A nanobody against a Rahnella plasmid stabilization protein

The starting design is a 116-residue nanobody that sits on a mostly helical face of its target, a plasmid stabilization system protein from Rahnella. Every structure and binding outcome here is computed, and none has been measured.

Target sequence: MSATKSKITIEYLQTVKLSIDEIASFQTLQGNDPLKIINAVLDEFETKVKVFPLSCPVSPDLAALGIIKYRECNTLSGYRIIYTYDEPANLISVYVLLSQRQNVQALLFKKLIMG

Starting nanobody: QVQLVESGGGLVRTGGSLRLSCAASGSISDIRYAKWYRQAPGLQREWIATILGGRAASYASSVEGRFTGSRENEETVYLYLNNLEPEDTAVYYCEVRLWGTKEDYWGQGTQVTVSS

Predicted complex (target, then binder):
């Protein structure tokens, strides 16, 4: 391990905060603790990608549209995290957290691509 | 070096209001979530509110309906204390988790004193 390698930086975009609001609303209605769930999701994600930024595959749904820059981390708690990795900057950018059943194509067109 | 600063405490009469703030300075990352606690003299520290996401918040039953947590921006959260009673007298603390870290940060607290 080299002490000179720059630390991976993880940036969470505004859309992630909106995702958290949706998850918190749903999980509270289910009688669950949303902070515990969100922490588990993000801790699992960060542990994986801080060691290997490209450890999660390219998003299959977006790859089917010819969009290959987004990767998808599927967590054990049943959430999907959409991110990119910029190797020159050693920067991970996180765009959205989704449940397993959300339509990522429609959501990303509305939230990330359209604006 | 991250410094977490609570402010906005003070002396207020029964029925009054205060706005507490919790700001993370010296940080290059934003607040992921914040929790508010209070500790009255001789008592255990009590959780009173959690602020997460953009707008989501939860509250202890002892303060629900009277206290409101909100986010001002990426580095600052607020706790609005309304209809204050002498029993709300305590030192109020915030605990924050920043994006990209596994460490929690605590402030030194801000005193709220409610007089009759």
């Amino acid at each position: 391990m080299s002490a000179t390698k720059s630390k991976i930086t993880i940036e969470y975009l505004q859309t992630v905060k909106l995702s958290i609001d949706e998850i918190a609303s749903f999980q509270t209605l289910q009688g669950n603790d949303p902070l515990k769930i969100i922490n588990a999701v993000l801790d699992e994600f960060e542990t994986k990608v801080k060691v290997f930024p490209l450890s999660c595959p390219v998003s299959p749904d977006l790859a089917a549209l010819g969009i290959i820059k987004y990767r998808e981390c599927n967590t054990l708690s049943g959430y999907r995290i959409i991110y990119t990795y910029d190797e020159p900057a050693n920067l991970i950018s996180v765009y959205v957290l989704l449940s397993q059943r959300q339509n990522v194509q429609a959501l990303l067109f509305k939230k990330l691509i359209m604006g | 070096q991250v410094q977490l600063v609570e402010s906005g405490g003070g002396l207020v009469r029964t029925g009054g209001s205060l706005r507490l703030s919790c700001a993370a300075s010296g940080s290059i990352s934003d607040i992921r979530y914040a929790k508010w606690y209070r500790q009255a003299p001789g008592l255990q520290r009590e959780w009173i509110a959690t602020i997460l996401g953009g707008r989501a918040a939860s509250y202890a039953s002892s303060v629900e309906g009277r206290f409101t947590g909100s986010r001002e921006n990426e580095e600052t959260v607020y706790l609005y204390l309304n209809n204050l009673e002498p029993e709300d007298t305590a030192v109020y603390y915030c605990e924050v988790r920043l994006w990209g870290t596994k460490e929690d940060y605590w402030g030194q607290g801000t005193q709220v004193t409610v007089s009759s």

Numbering runs sequentially along each chain rather than following an antibody scheme. In CDR1, D30 forms a salt bridge with target K17, R32 reaches target N39, L42 and D43, and Y33 lies against target L35 and N39. In CDR2, L52 covers target I20 and L35, while the backbone of residues 54 to 56 hydrogen-bonds to target D21. CDR3 sets W99 against target Y12, I20 and L42. Framework E74 also pairs with target K17, and R71 brings a like charge close to it.

The first mutant, G100S in CDR3, has lower predicted affinity. The glycine only grazes target E46 and K50, and serine makes no lasting contact. K102 gains a salt bridge to target E46, but A56 loses its bond to target D21. The loop may need glycine's flexibility here.

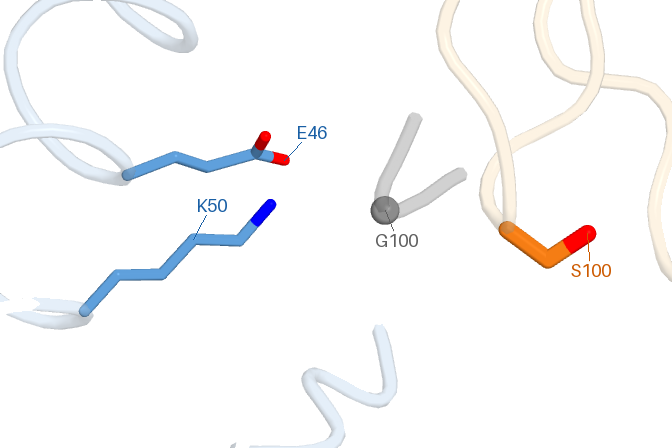
G100S near target E46 and K50, with the old side chain gray, the new one orange and target residues blue. Throughout, dashed lines are the polar contacts of just the one model drawn; the description keeps to bonds found in a majority of the models.

L52D with G54E is predicted to be severely damaging. The nanobody can no longer be placed reliably, so there are no new contacts to read. Aspartate probably suits target I20 and L35 poorly, as it brings charge to a greasy surface, but either mutation could contribute.

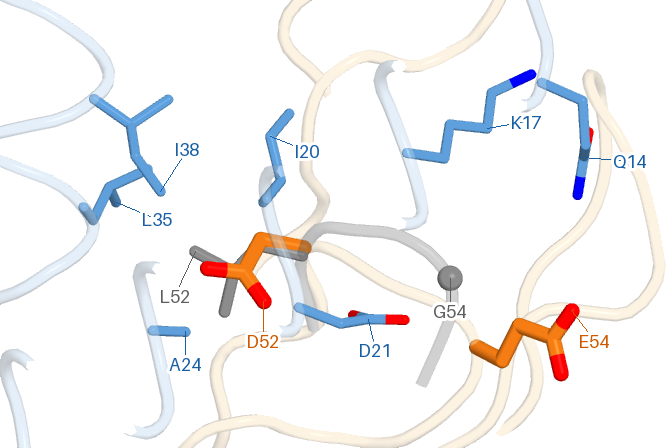
L52D and G54E laid onto the earlier pose, near target I20, D21 and L35.

G53K with R97V also underperforms badly in silico, leaving the pose uncertain. G53 lay just within reach of target K17, I20 and D21, where a long lysine may not fit. R97 had no regular target partner, though its loss cannot be discounted.

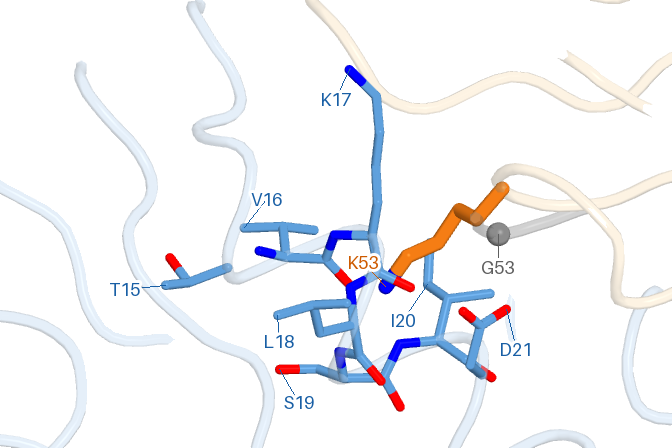
G53K laid onto the earlier pose, near target K17, I20 and D21.

With D30S and G53E, the modelled interaction gets much weaker and no dependable pose emerges. Serine cannot keep D30's salt bridge to target K17, and glutamate would sit close to the acidic target D21. Either could be costly.

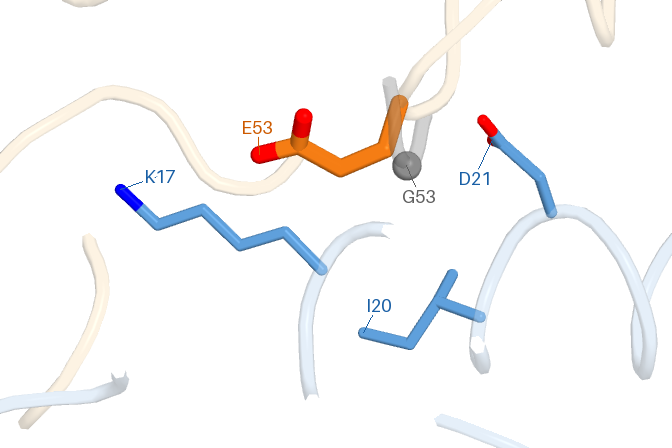
G53E beside target K17, I20 and D21.

W99F is predicted to boost binding and becomes the working design. Phenylalanine meets the same target residues as tryptophan, Y12, I20 and L42. Meanwhile R32 gains a salt bridge to target E46, the G100 backbone bonds to that same glutamate, and R71 rests against target K17. The smaller ring may let its neighbors settle closer.

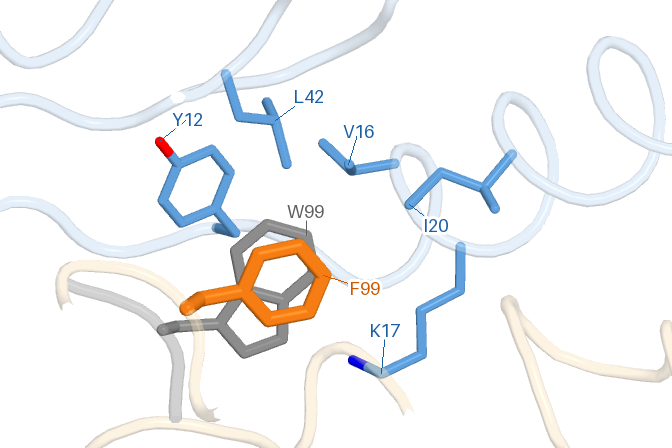
W99F among target Y12, V16, K17, I20 and L42.

R55K leaves predicted affinity about the same and is not kept. Arginine bonded to target D21 through its backbone, whereas lysine only brushes that residue. This side chain seems to matter little.

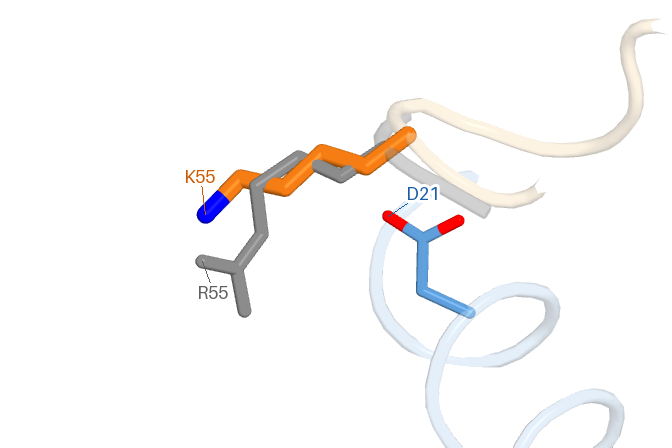
R55K beside target D21.

R32F with R97S is predicted to diminish binding sharply, and the model finds no convincing placement. Phenylalanine cannot supply R32's hydrogen bond to target N39 or its salt bridges to target D43 and E46. That looks the likelier loss, since R97 only skimmed target N39, but the two are not separated.

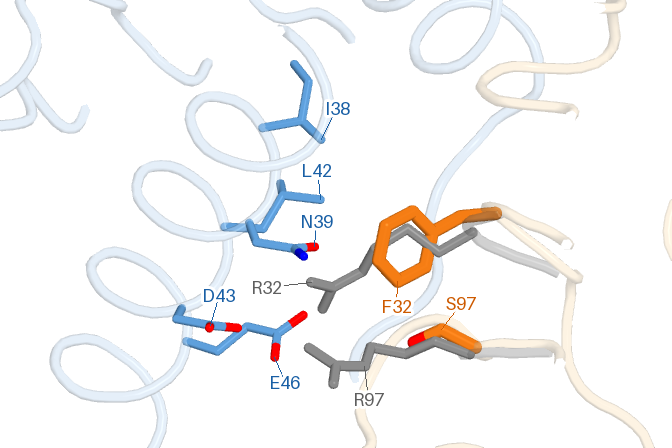
R32F and R97S laid onto the earlier pose, near target N39, L42, D43 and E46.

Predicted affinity is far lower for Y33D with G100Y, again without a trustworthy pose. One mutation replaces a ring against target L35 with a charge. The other adds bulk where the glycine backbone bonded to target E46 and K50, and may crowd that close approach.

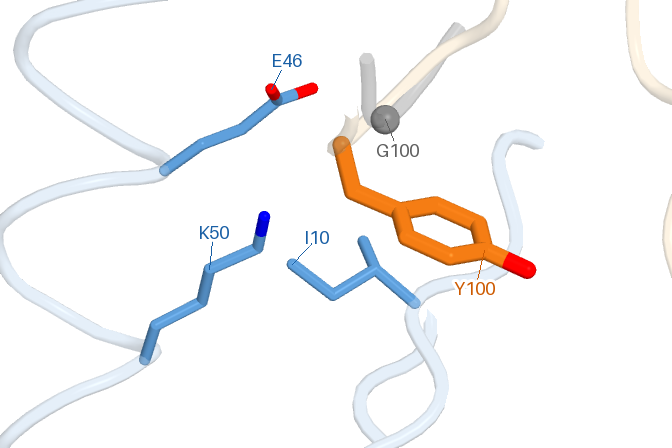
G100Y near target I10, E46 and K50.

R32K with K102E makes the modelled interaction much weaker, and the placement is unresolved. Lysine keeps the charge at 32 but lacks arginine's broad, branched tip for bonding to several partners. K102 lay against target D43, which would probably repel a glutamate.

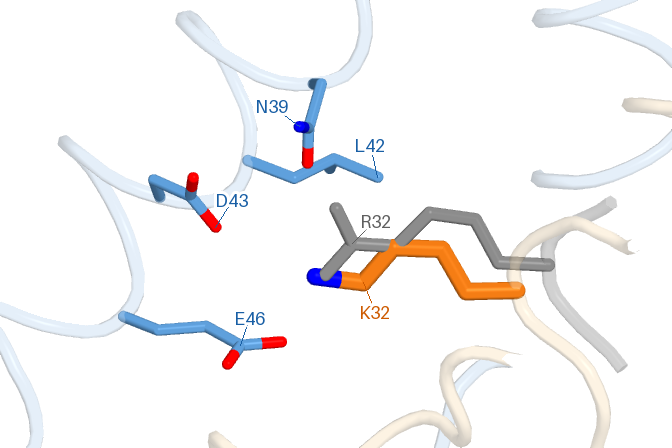
R32K facing target N39, L42, D43 and E46.

R32L with K35S underperforms by a wide margin in silico. Leucine keeps the contact with target L42 but loses the polar bonds to target N39, D43 and E46, and the G100 backbone also lets go of that glutamate. Serine gives up K35's faint contact with target L35. Hydrophobic contact alone appears insufficient at 32, although every replacement so far has come with a second mutation.

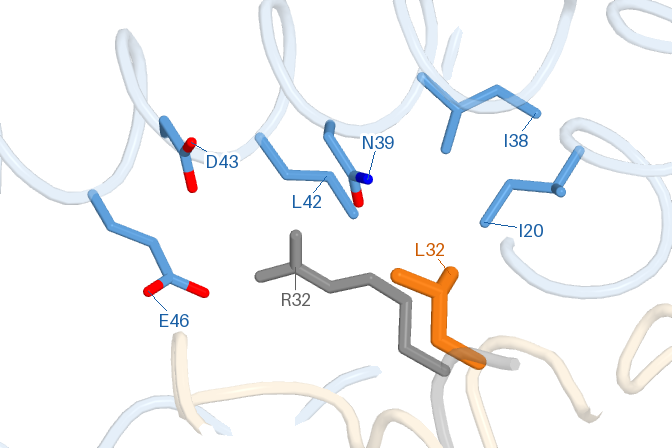
R32L facing target I38, N39, L42, D43 and E46.

A56H with A57I is predicted to be advantageous, and both enter the working design. Histidine keeps the backbone bond to target D21, leans on target A24 and hydrogen-bonds to target T28, while E74 loses a bond to target Q14. Neither residue at 57 holds a target contact. The histidine's longer reach is a plausible explanation, but it is not tested alone.

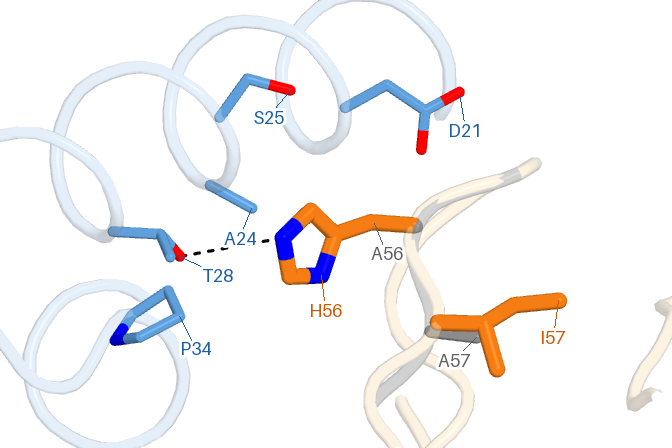
A56H and A57I near target D21, A24, S25 and T28.

F99Y is predicted to be tolerated, with no clear gain, so phenylalanine stays. Both rings touch target Y12, K17, I20 and L42, and the hydroxyl adds no bond to the target.

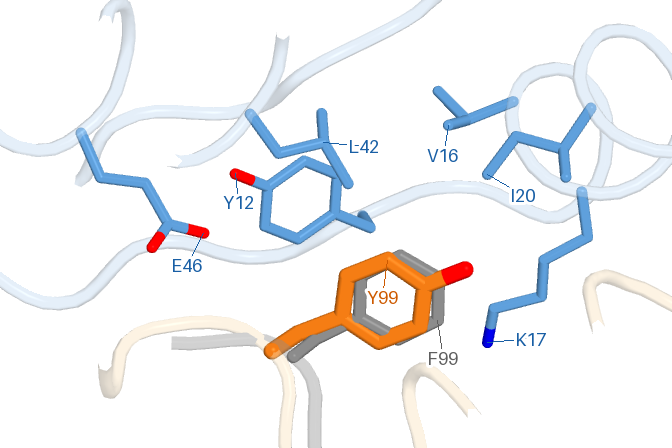
F99Y among target Y12, K17, I20 and L42.

For T50S with F99I, predicted affinity is much lower. Isoleucine reaches target I10 and Y12 but abandons target K17, I20 and L42, suggesting that a short, branched side chain cannot span this patch. Serine also loses T50's marginal contact with target L35, which may contribute.

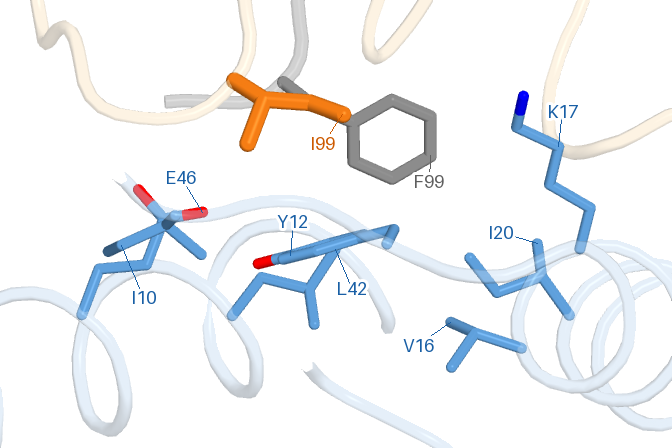
F99I near target I10, Y12, I20 and L42.

L98F with D104N outperforms the working design in silico and replaces it. Neither CDR3 position has a persistent target contact before or after, so the contacts do not explain the gain. Loop shape or the removal of a negative charge could be involved.

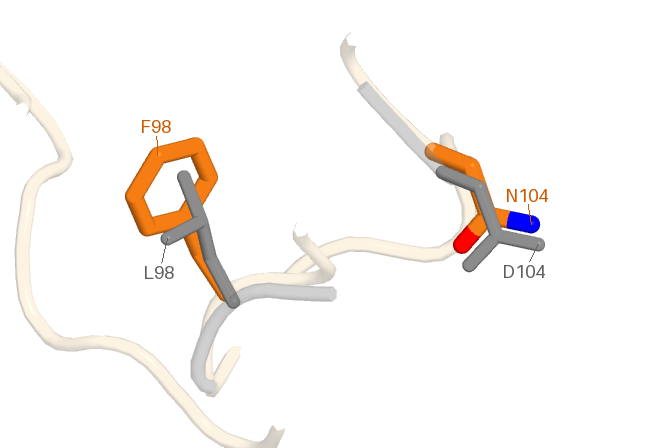
L98F and D104N, with no target residue close enough to be drawn.

G54L with R55Y leaves the modelled interaction essentially unchanged and is set aside. Both positions keep their backbone bonds to target D21. Leucine adds contacts with target Q14, K17 and L18, and tyrosine lies against target D21, yet the extra surface brings no predicted benefit.

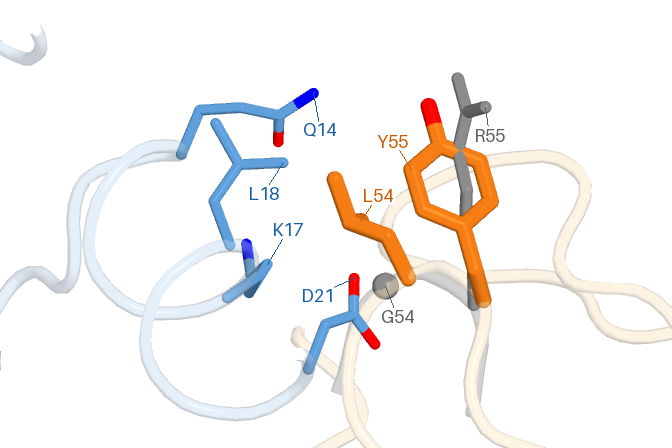
G54L and R55Y near target Q14, K17, L18 and D21.

G53T with G54E is likewise neutral in silico and is not carried forward. Threonine hydrogen-bonds to target D21 and H56 gains bonds to target S25, but residues 54 to 56 all lose their backbone bonds to target D21. One arrangement seems to substitute for another. Since G54E is accommodated here, L52D looks the likelier cause of the earlier loss, though the background differs.

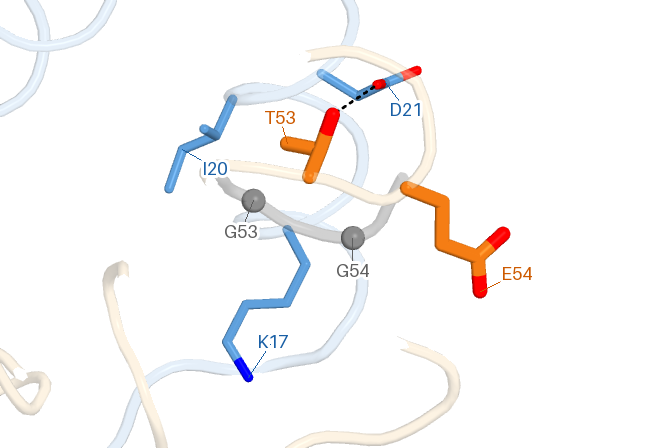
G53T and G54E near target K17, I20 and D21.

With Y33W and L52Y, the modelled interaction gets stronger, and both are kept. Tryptophan stays on target L35 and adds a hydrogen bond to target N39. Tyrosine retains leucine's contacts with target P34, L35 and I38, trading target I20 for A24. K35 and T50 now rest against target L35, and R32 against target I38, while H56 loses its bond to target T28. Together the larger rings seem to enclose this hydrophobic patch more fully.

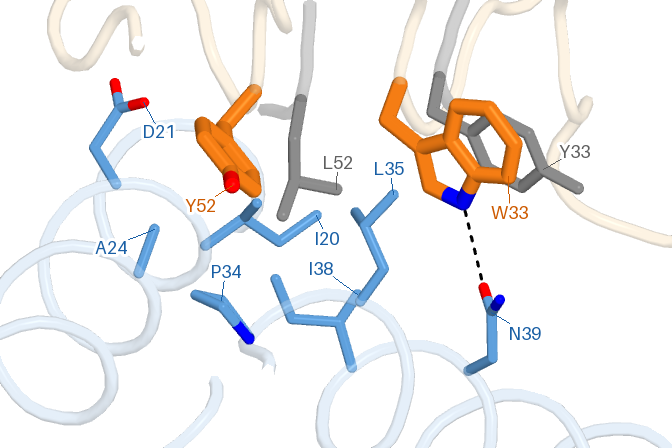
L52Y and Y33W near target A24, P34, L35, I38 and N39.

That mutant is the best of the run, with a confidently modelled interface and far higher predicted affinity than the start. It carries Y33W, L52Y, A56H, A57I, L98F, W99F and D104N.

Final nanobody: QVQLVESGGGLVRTGGSLRLSCAASGSISDIRWAKWYRQAPGLQREWIATIYGGRHISYASSVEGRFTGSRENEETVYLYLNNLEPEDTAVYYCEVRFFGTKENYWGQGTQVTVSS

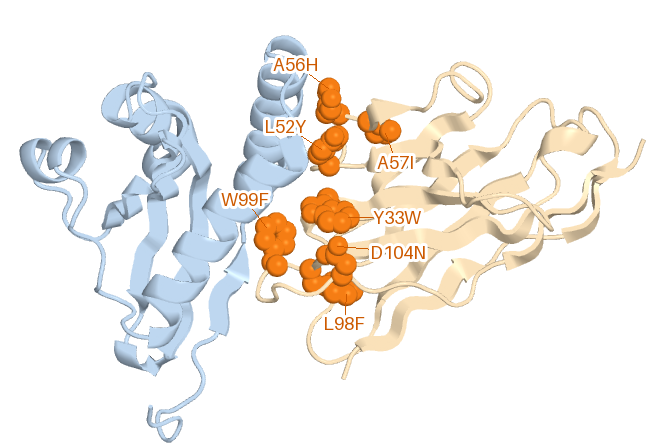
The final complex, with the target pale blue, the nanobody pale orange and side chains that differ from the start as orange spheres.

For this target, the predictions favor covering two hydrophobic patches with aromatic rings. Phenylalanine or tyrosine at binder position 99 spans target Y12, I20 and L42, while W33 and Y52 together surround target L35. Between them, they favor arginine at 32 to engage target N39, D43 and E46, with glycine at 100 bringing the backbone up to target E46 and K50. The best design also keeps D30 paired with target K17, holds target D21 with its CDR2 backbone and extends H56 toward target A24 and S25. Positions 54 and 55 accept varied side chains. The predictions argue against acids at 33, 52 or 102, long charged residues at 53, isoleucine at 99 and any of the tested replacements for R32, although each of those warnings rests on paired mutations.